The target was an M57 family metalloprotease from Gynurincola endophyticus.

Target sequence: EGDLFISNDHLLQAENYAIQSLNSNEEHYRHVNLVTGLPRVISIRVNASLPASYITATNAAIARYNALGLSLTFTRVTTGGSIVINGVTGTSYLSMSGFPTGGNPYGSIDLNRSYLDTWASNTVVSVITHAIGHCIGFHHTDYYSATACNMDIVSGPSGIPVIIPGIPSSVPSWMNSCISNGMNIPFSVDDVLALNYVY

Starting nanobody, numbered sequentially along the chain: QVKLQESGGGLVQPGGSLRLSCASSVPDFSNYVMGWYRQAPGKQRELVAGIGIETITKYADSVKGRFTISRDDAKNTVFLQMNSLTTEDTAVYYCNALRVKRGRRSDYWGQGTQVTVSS

Backbone model:
Amino acid sequence: EGDLFISNDHLLQAENYAIQSLNSNEEHYRHVNLVTGLPRVISIRVNASLPASYITATNAAIARYNALGLSLTFTRVTTGGSIVINGVTGTSYLSMSGFPTGGNPYGSIDLNRSYLDTWASNTVVSVITHAIGHCIGFHHTDYYSATACNMDIVSGPSGIPVIIPGIPSSVPSWMNSCISNGMNIPFSVDDVLALNYVY
Amino acid sequence: QVKLQESGGGLVQPGGSLRLSCASSVPDFSNYVMGWYRQAPGKQRELVAGIGIETITKYADSVKGRFTISRDDAKNTVFLQMNSLTTEDTAVYYCNALRVKRGRRSDYWGQGTQVTVSS
């Protein structure tokens, strides 16, 4: 038994945990449920009732993910879709999505048109990119922060977020809970590391 | 045998500039997040700058606006342009290559190059 299998990953993860905790109040978090069957292509449909600007924004969000070399790729489709993007009006939240179940992404994203129809295009891209993040199993990086926002609703199985070890955040993450019109939140270096850690 | 070799360190006056280079033999260089770290005597090693795929970058607050990280994937090389240097920038500078994929980490370090900022 002795020394046959000693993983340095546990030691590095513990060290990175301590460093990350000292340097940031934010972490990268995942849900216990993830998309499985990797490598995988996930189809996204934009509901035909939405203005064309949402198609453009969804294509841009897809491009952000597809540039990362993940074991997930996304494609926009006009029928079907593993994830369907819908418009809603009059809600108190900016978007609604959910966490994976059964190895599949959460199947819908609701976007509040009362706000997003007139918001800056890169902000809408960032909102969609964020919502897709939930659909593939990522929690808010500021989940435990006193300054976290309540701008989106995440459905599906609840559970305490699982820390993604050794990946500190020193800039706003695409999974930060806060966004306002005019902001653009592309992936940070740490976001890409977290995405590749999981996928 | 993977190697990271830093070069370009030296002695420079406050307000001066240096350009560090790190030549790398990691396989599939473009998939690595490349980083520069520094360690001053008696201090812990700290991140200076990192550059990922698609040239996404991050910087320590203490160097923002003065330092620029860049990479040349064709030459497997990462650079750190260091402007407006101060004595607080004196340290050994280390190149790092990090790849993370589905729970696995490949993490490589160079041996370092000394940067000394002194009048």

Every structure, gain, loss and tie described here was computed rather than measured.

## Trial 1: K58→R

K58→R, in the binder's CDR2, yielded a looser predicted binder. The lysine had rested against target V189 and formed a salt bridge with target D190. Arginine kept both and reached target P168, but the binder shifted and its I53 left target V192. Keeping the charge was apparently not enough.

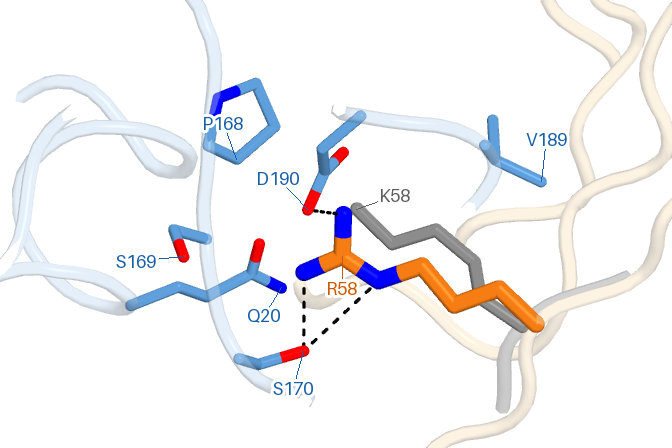
K58→R is shown near target P168, V189 and D190, with the old side chain gray, the new one orange and target residues blue. Each close-up shows one of several predicted models, with close polar atoms joined by dashes; only those that persist from model to model count as bonds in the text.

## Trial 2: V100→Y and K101→Y

In CDR3, the pair V100→Y and K101→Y fell far short of the running best in the predictions. Binder V100 had touched target L193 and Y197, while binder K101 had hydrogen-bonded to target S71 and the Y199 backbone. The variant could not be placed reliably, so crowding and lost bonds were only possible explanations.

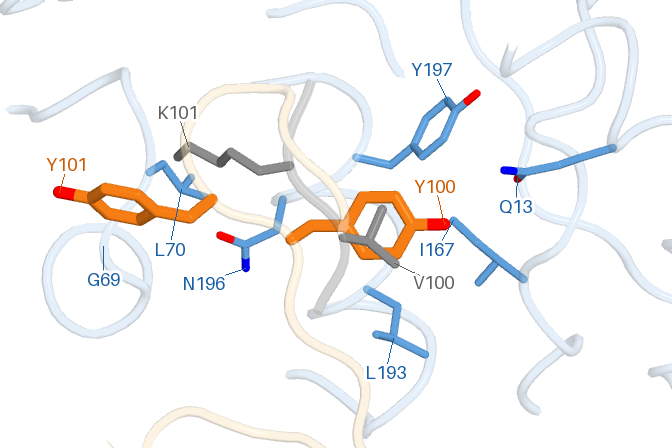
V100→Y and K101→Y are shown near target L193, N196 and Y197.

## Trial 3: K58→L and V100→L

The predicted affinity with K58→L and V100→L trailed that of the running best by a wide margin. Leucine could not form the salt bridge to target D190, a plausible cost. But no trustworthy pose emerged, and the two changes could not be judged separately.

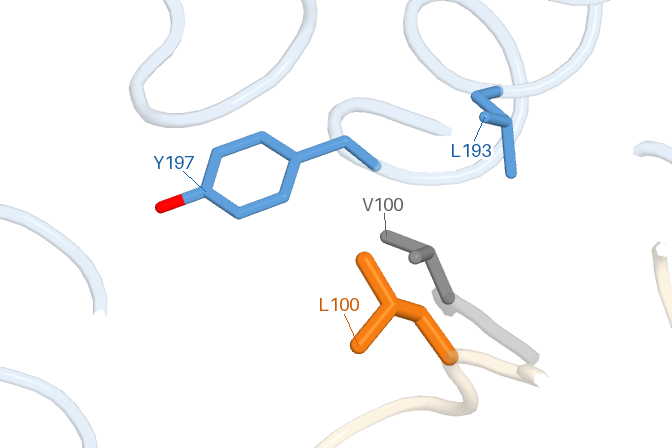
V100→L is shown beside target L193 and Y197, with the variant laid onto the earlier pose.

## Trial 4: V100→T

For V100→T, the computation gave tighter binding. Threonine, about the size of valine, kept the packing against target L193 and Y197 and added hydrogen bonds to their backbones. Binder R105 also gained a bond to the backbone of target P165. These gains seemingly outweighed the contacts lost with target A67 and Y199, and T100 was carried forward.

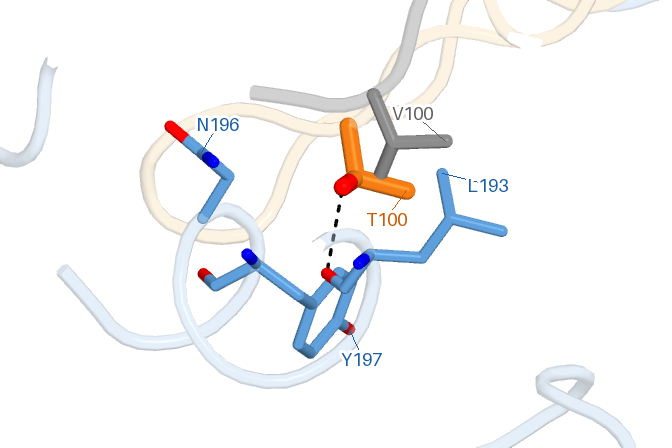
V100→T is shown with target L193, N196 and Y197.

## Trial 5: T57→I

Back in CDR2, T57→I was detrimental to predicted binding. Both side chains only grazed target V189, so local contacts explained little. The binder did move, with its E54 meeting target A67 and its R102 leaving target S71.

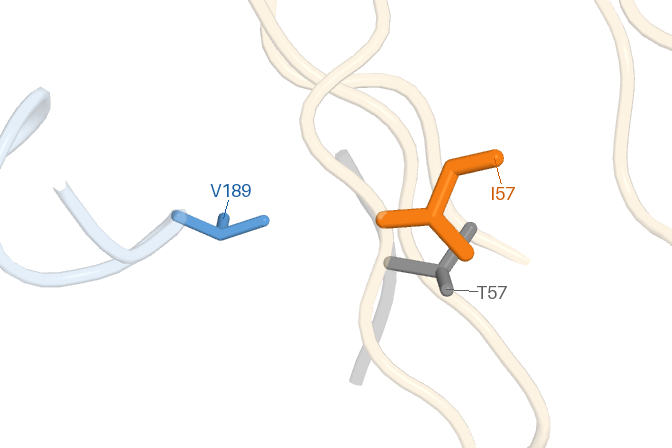
T57→I is shown near target V189.

## Trial 6: T100→V and R105→K

T100→V and R105→K together yielded a much looser predicted binder, with no dependable pose. Valine removed the recently gained hydroxyl, and lysine replaced an arginine bonded to the backbone of target P165 and G166. Since valine had allowed a defined pose in the starting design, the lysine probably contributed.

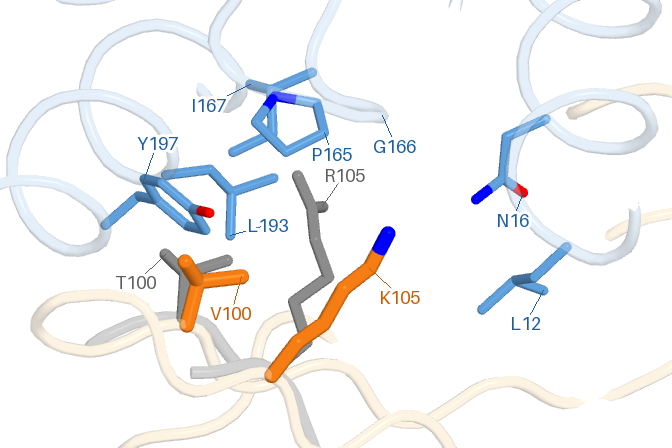
T100→V and R105→K are shown with target P165, G166, L193 and Y197.

## Trial 7: R104→M

R104→M roughly matched the running best in the predictions and was not kept. Either side chain at this CDR3 position merely brushed target Y197, which may explain the tolerance. Binder R105 lost its bond to target P165 without evident cost.

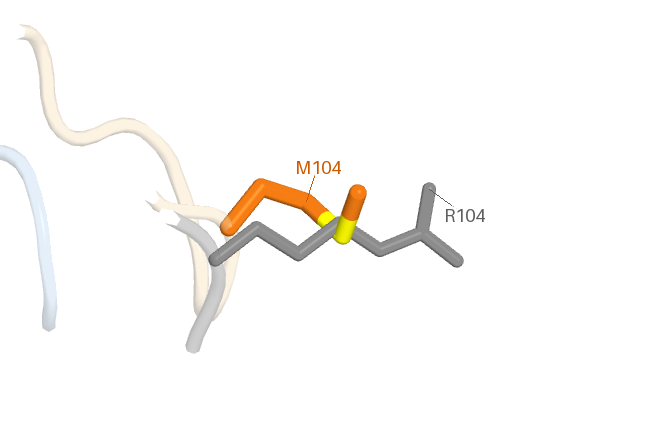
R104→M is shown with the old binder laid onto the new pose and no target residue close enough to draw.

## Trial 8: S106→T

The predicted affinity conferred by S106→T about equaled that of the running best. Although the pose moved, neither small polar residue made lasting contact with the target from this part of CDR3. Serine stayed.

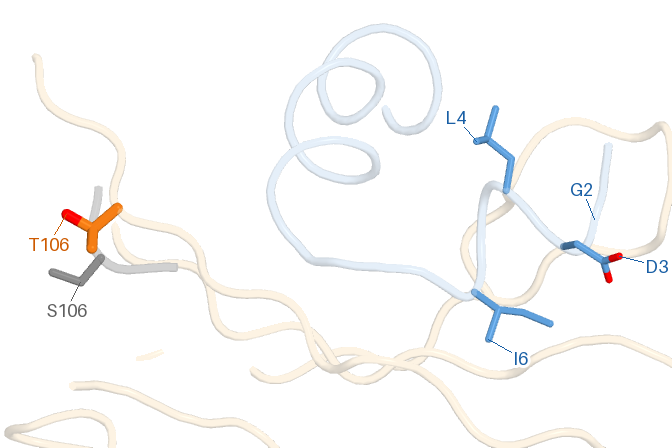
S106→T is shown with target D3, L4 and I6.

## Trial 9: R105→N

Much weaker binding was computed for R105→N. Arginine had lain against target G166 and hydrogen-bonded to the backbone there and at P165. Asparagine instead touched target Y197, in a shifted pose that brought binder L98 against target P168. It was probably too short to reach the loop that arginine had held.

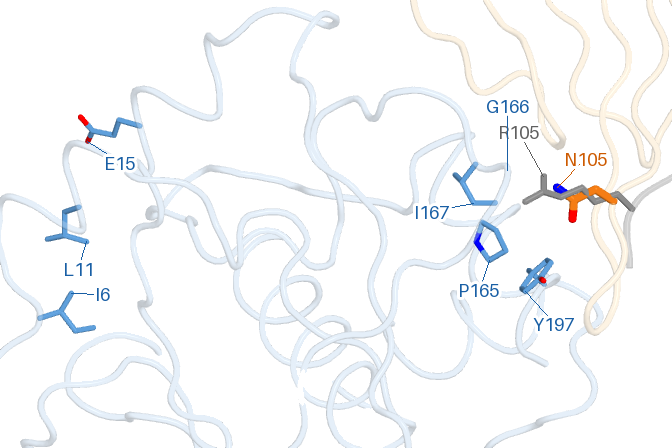
R105→N is shown with target P165, G166 and Y197.

## Trial 10: G103→R

For predicted binding, G103→R was strongly detrimental. The backbone hydrogen bond to target Y197 survived, and arginine even added packing there. Yet the binder shifted, and its R102 came away from target Y199. Perhaps this stretch of CDR3 needed glycine's small size or backbone freedom.

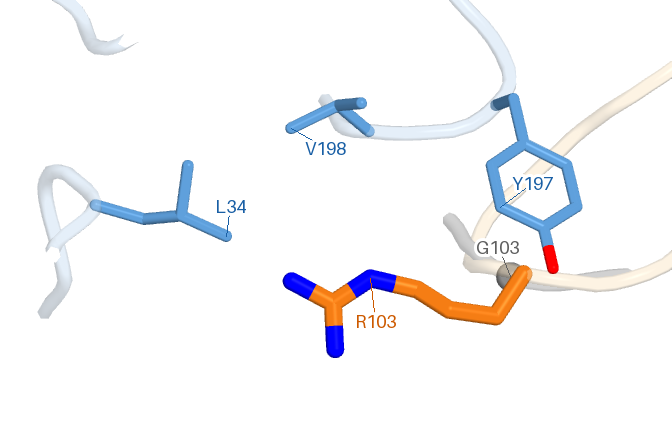
G103→R is shown with target L34, Y197 and V198.

## Trial 11: I56→F

I56→F, in CDR2, yielded a looser binder in the model. Isoleucine had nestled against target S188 and V189, whereas phenylalanine met target F187 in an altered pose. Both were hydrophobic, so the branched shape seemed to fit better than the larger ring.

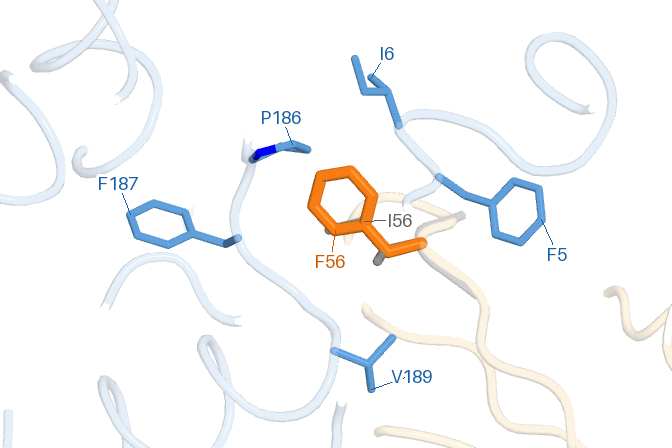
I56→F is shown near target F187 and V189, with the old binder laid onto the new pose.

## Trial 12: K58→H

K58→H was predicted to underperform the running best by a long way. Histidine, shorter and mostly uncharged, lost the salt bridge to target D190 and only skimmed target V171 and V189 as the binder moved. Recall that arginine had kept the bridge and cost less, which suggested that both charge and fit mattered here.

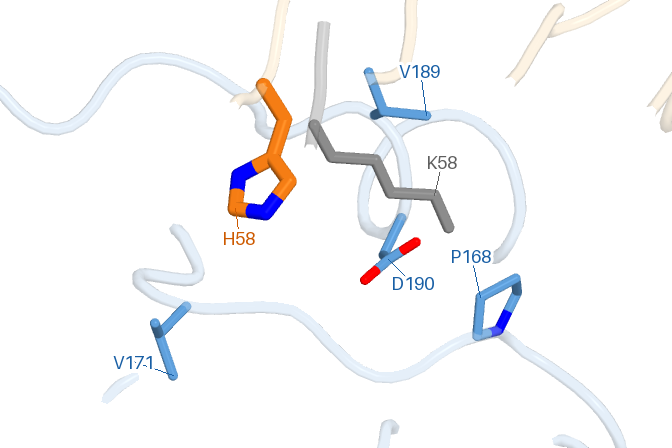
K58→H is shown with target V171, V189 and D190.

## Trial 13: G52→Y

The predicted affinity conferred by G52→Y far exceeded that of the running best. This CDR2 glycine had scarcely reached target V189. Tyrosine packed against target L68 and V192 and hydrogen-bonded to the L68 backbone, while the pose adjusted and binder I56 gained target F187. The ring appeared to fill unused space against these helical residues, and Y52 joined T100 in the running best.

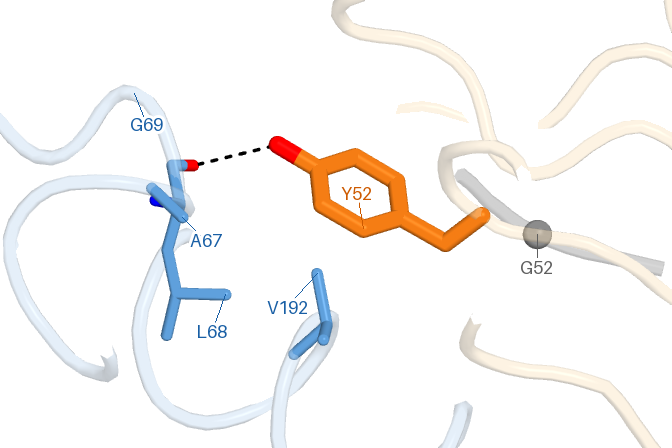
G52→Y is shown with target A67, L68, G69 and V192.

## Trial 14: R102→F and S106→L

Tighter binding was computed for R102→F with S106→L. Binder R102 had touched target L38 and Y199, with backbone bonds to target N196 and Y197. Phenylalanine preserved these in a shifted pose, added packing against target F5 through N8, S71 and V198, and bonded through its backbone to target H10.

Binder L106 and K101 also met target F5. A broader nonpolar contact was a likely explanation, though this trial alone could not divide the credit. Both changes were carried forward.

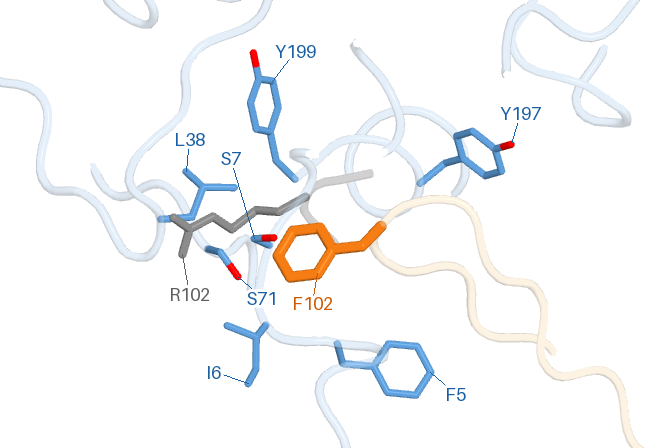
R102→F is shown with target F5, I6, S7, L38, S71 and Y199.

## Trial 15: Y52→R

Y52→R was detrimental to modelled binding. Arginine retained the bond to the backbone of target L68 and the contact with target V192, but no longer packed against L68. Farther away, binder K101 and F102 lost target F5, and F102 also lost target I6. Tyrosine's ring thus seemed to offer something beyond a hydrogen bond.

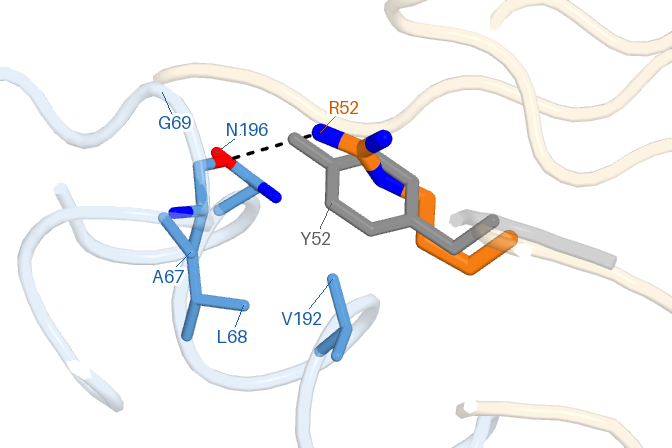
Y52→R is shown with target L68, G69 and V192.

## Trial 16: F102→R

The reversal F102→R yielded a looser predicted binder. The backbone bonds to target N196 and Y197 remained, but packing shrank to target L38 and Y199, and binder K101 stopped packing against target F5 and Y199. Because binder L106 was still present, this comparison supported a contribution from phenylalanine itself.

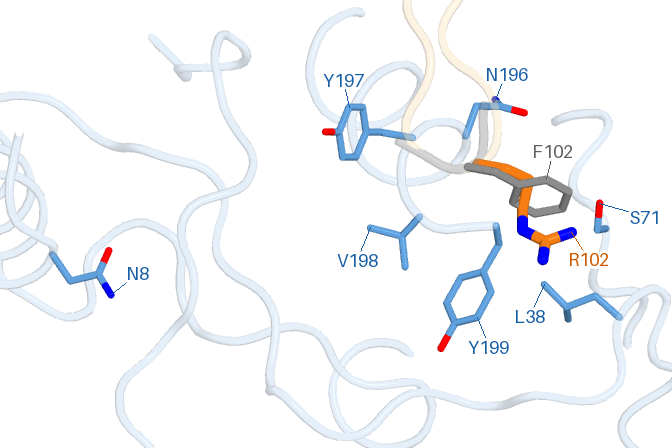
F102→R is shown with target L38, N196, Y197 and Y199.

## Trial 17: T100→V and F102→R

Together, T100→V and F102→R stood far below the running best in the predictions. Arginine again made the narrower set of contacts, while valine touched target L193 and Y197 without bonding to their backbones. The drop was larger than for F102→R alone, pointing once more to threonine's hydroxyl.

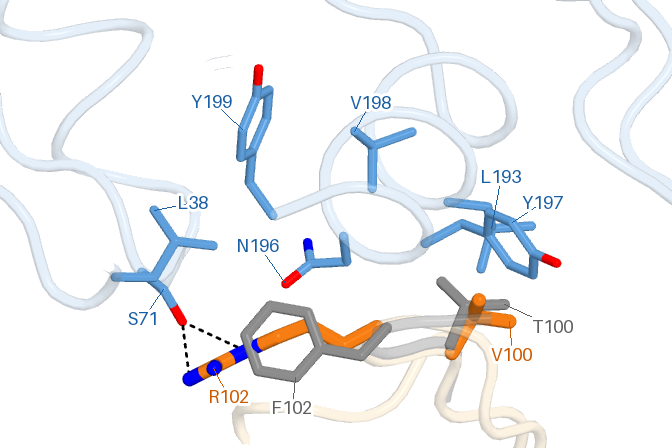
T100→V and F102→R are shown with target L38, L193, Y197 and Y199.

## Trial 18: I53→T and T100→M

With I53→T and T100→M, predicted affinity was about level with that of the running best. Binder I53 had by now only grazed target A67, and threonine there made no stable contact. Methionine gave up the backbone bonds to target L193 and Y197, but kept the packing and extended it to target I167, while binder K101 bonded to target N196. These gains may have offset the loss. Neither change was kept.

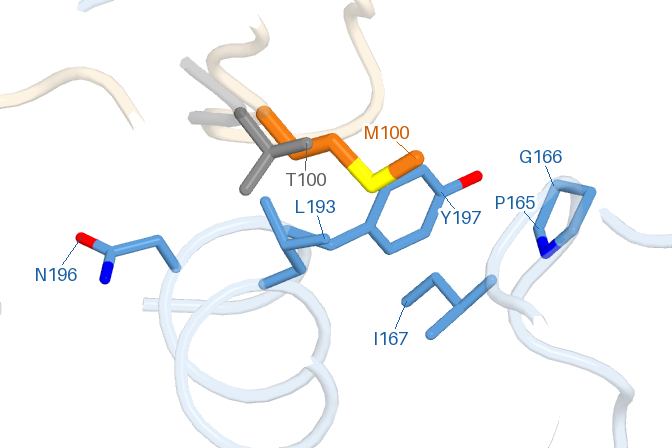
T100→M is shown with target I167, L193, N196 and Y197.

## What this target wanted

The best design overall carried G52→Y, V100→T, R102→F and S106→L. It was predicted to bind far better than the start, with a confidently modelled interface.

Final sequence: QVKLQESGGGLVQPGGSLRLSCASSVPDFSNYVMGWYRQAPGKQRELVAGIYIETITKYADSVKGRFTISRDDAKNTVFLQMNSLTTEDTAVYYCNALRTKFGRRLDYWGQGTQVTVSS

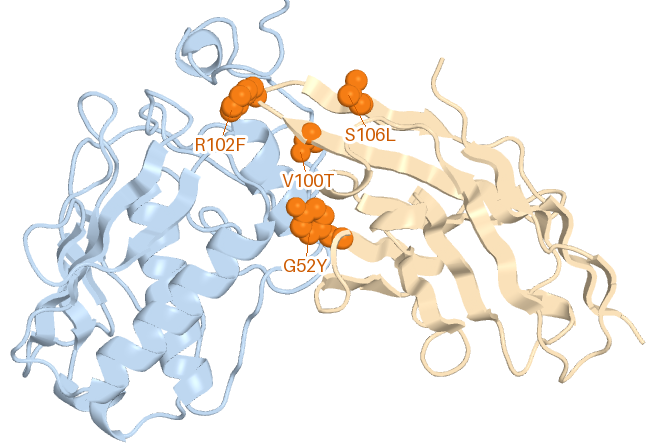
The whole final complex is shown with the target pale blue, the binder pale orange and side chains that differ from the start as orange spheres.

So what did the predictions favor? In CDR2, they favored tyrosine at 52 against target L68 and V192, isoleucine at 56 against target F187 through V189, and lysine at 58 paired with target D190. Binder V33 and L98 also covered target L193, although neither was varied.

In CDR3, they favored threonine at 100, combining packing with bonds to the backbone of target L193 and Y197. Methionine was comparable there, but was tried only alongside I53→T. They also favored phenylalanine at 102 for broad packing around target L38 and Y199, glycine at 103, and arginine at 105 to reach the backbone of target G166. Binder positions 104 and 106 seemed more tolerant, and the separate value of L106 remained unknown.

The predictions argued against replacing binder K58, even with arginine, and against phenylalanine at 56, isoleucine at 57, arginine at 103 or a shorter side chain at 105. Added bulk alone was no guide: the favored changes joined nonpolar packing to hydrogen bonds with the target's backbone.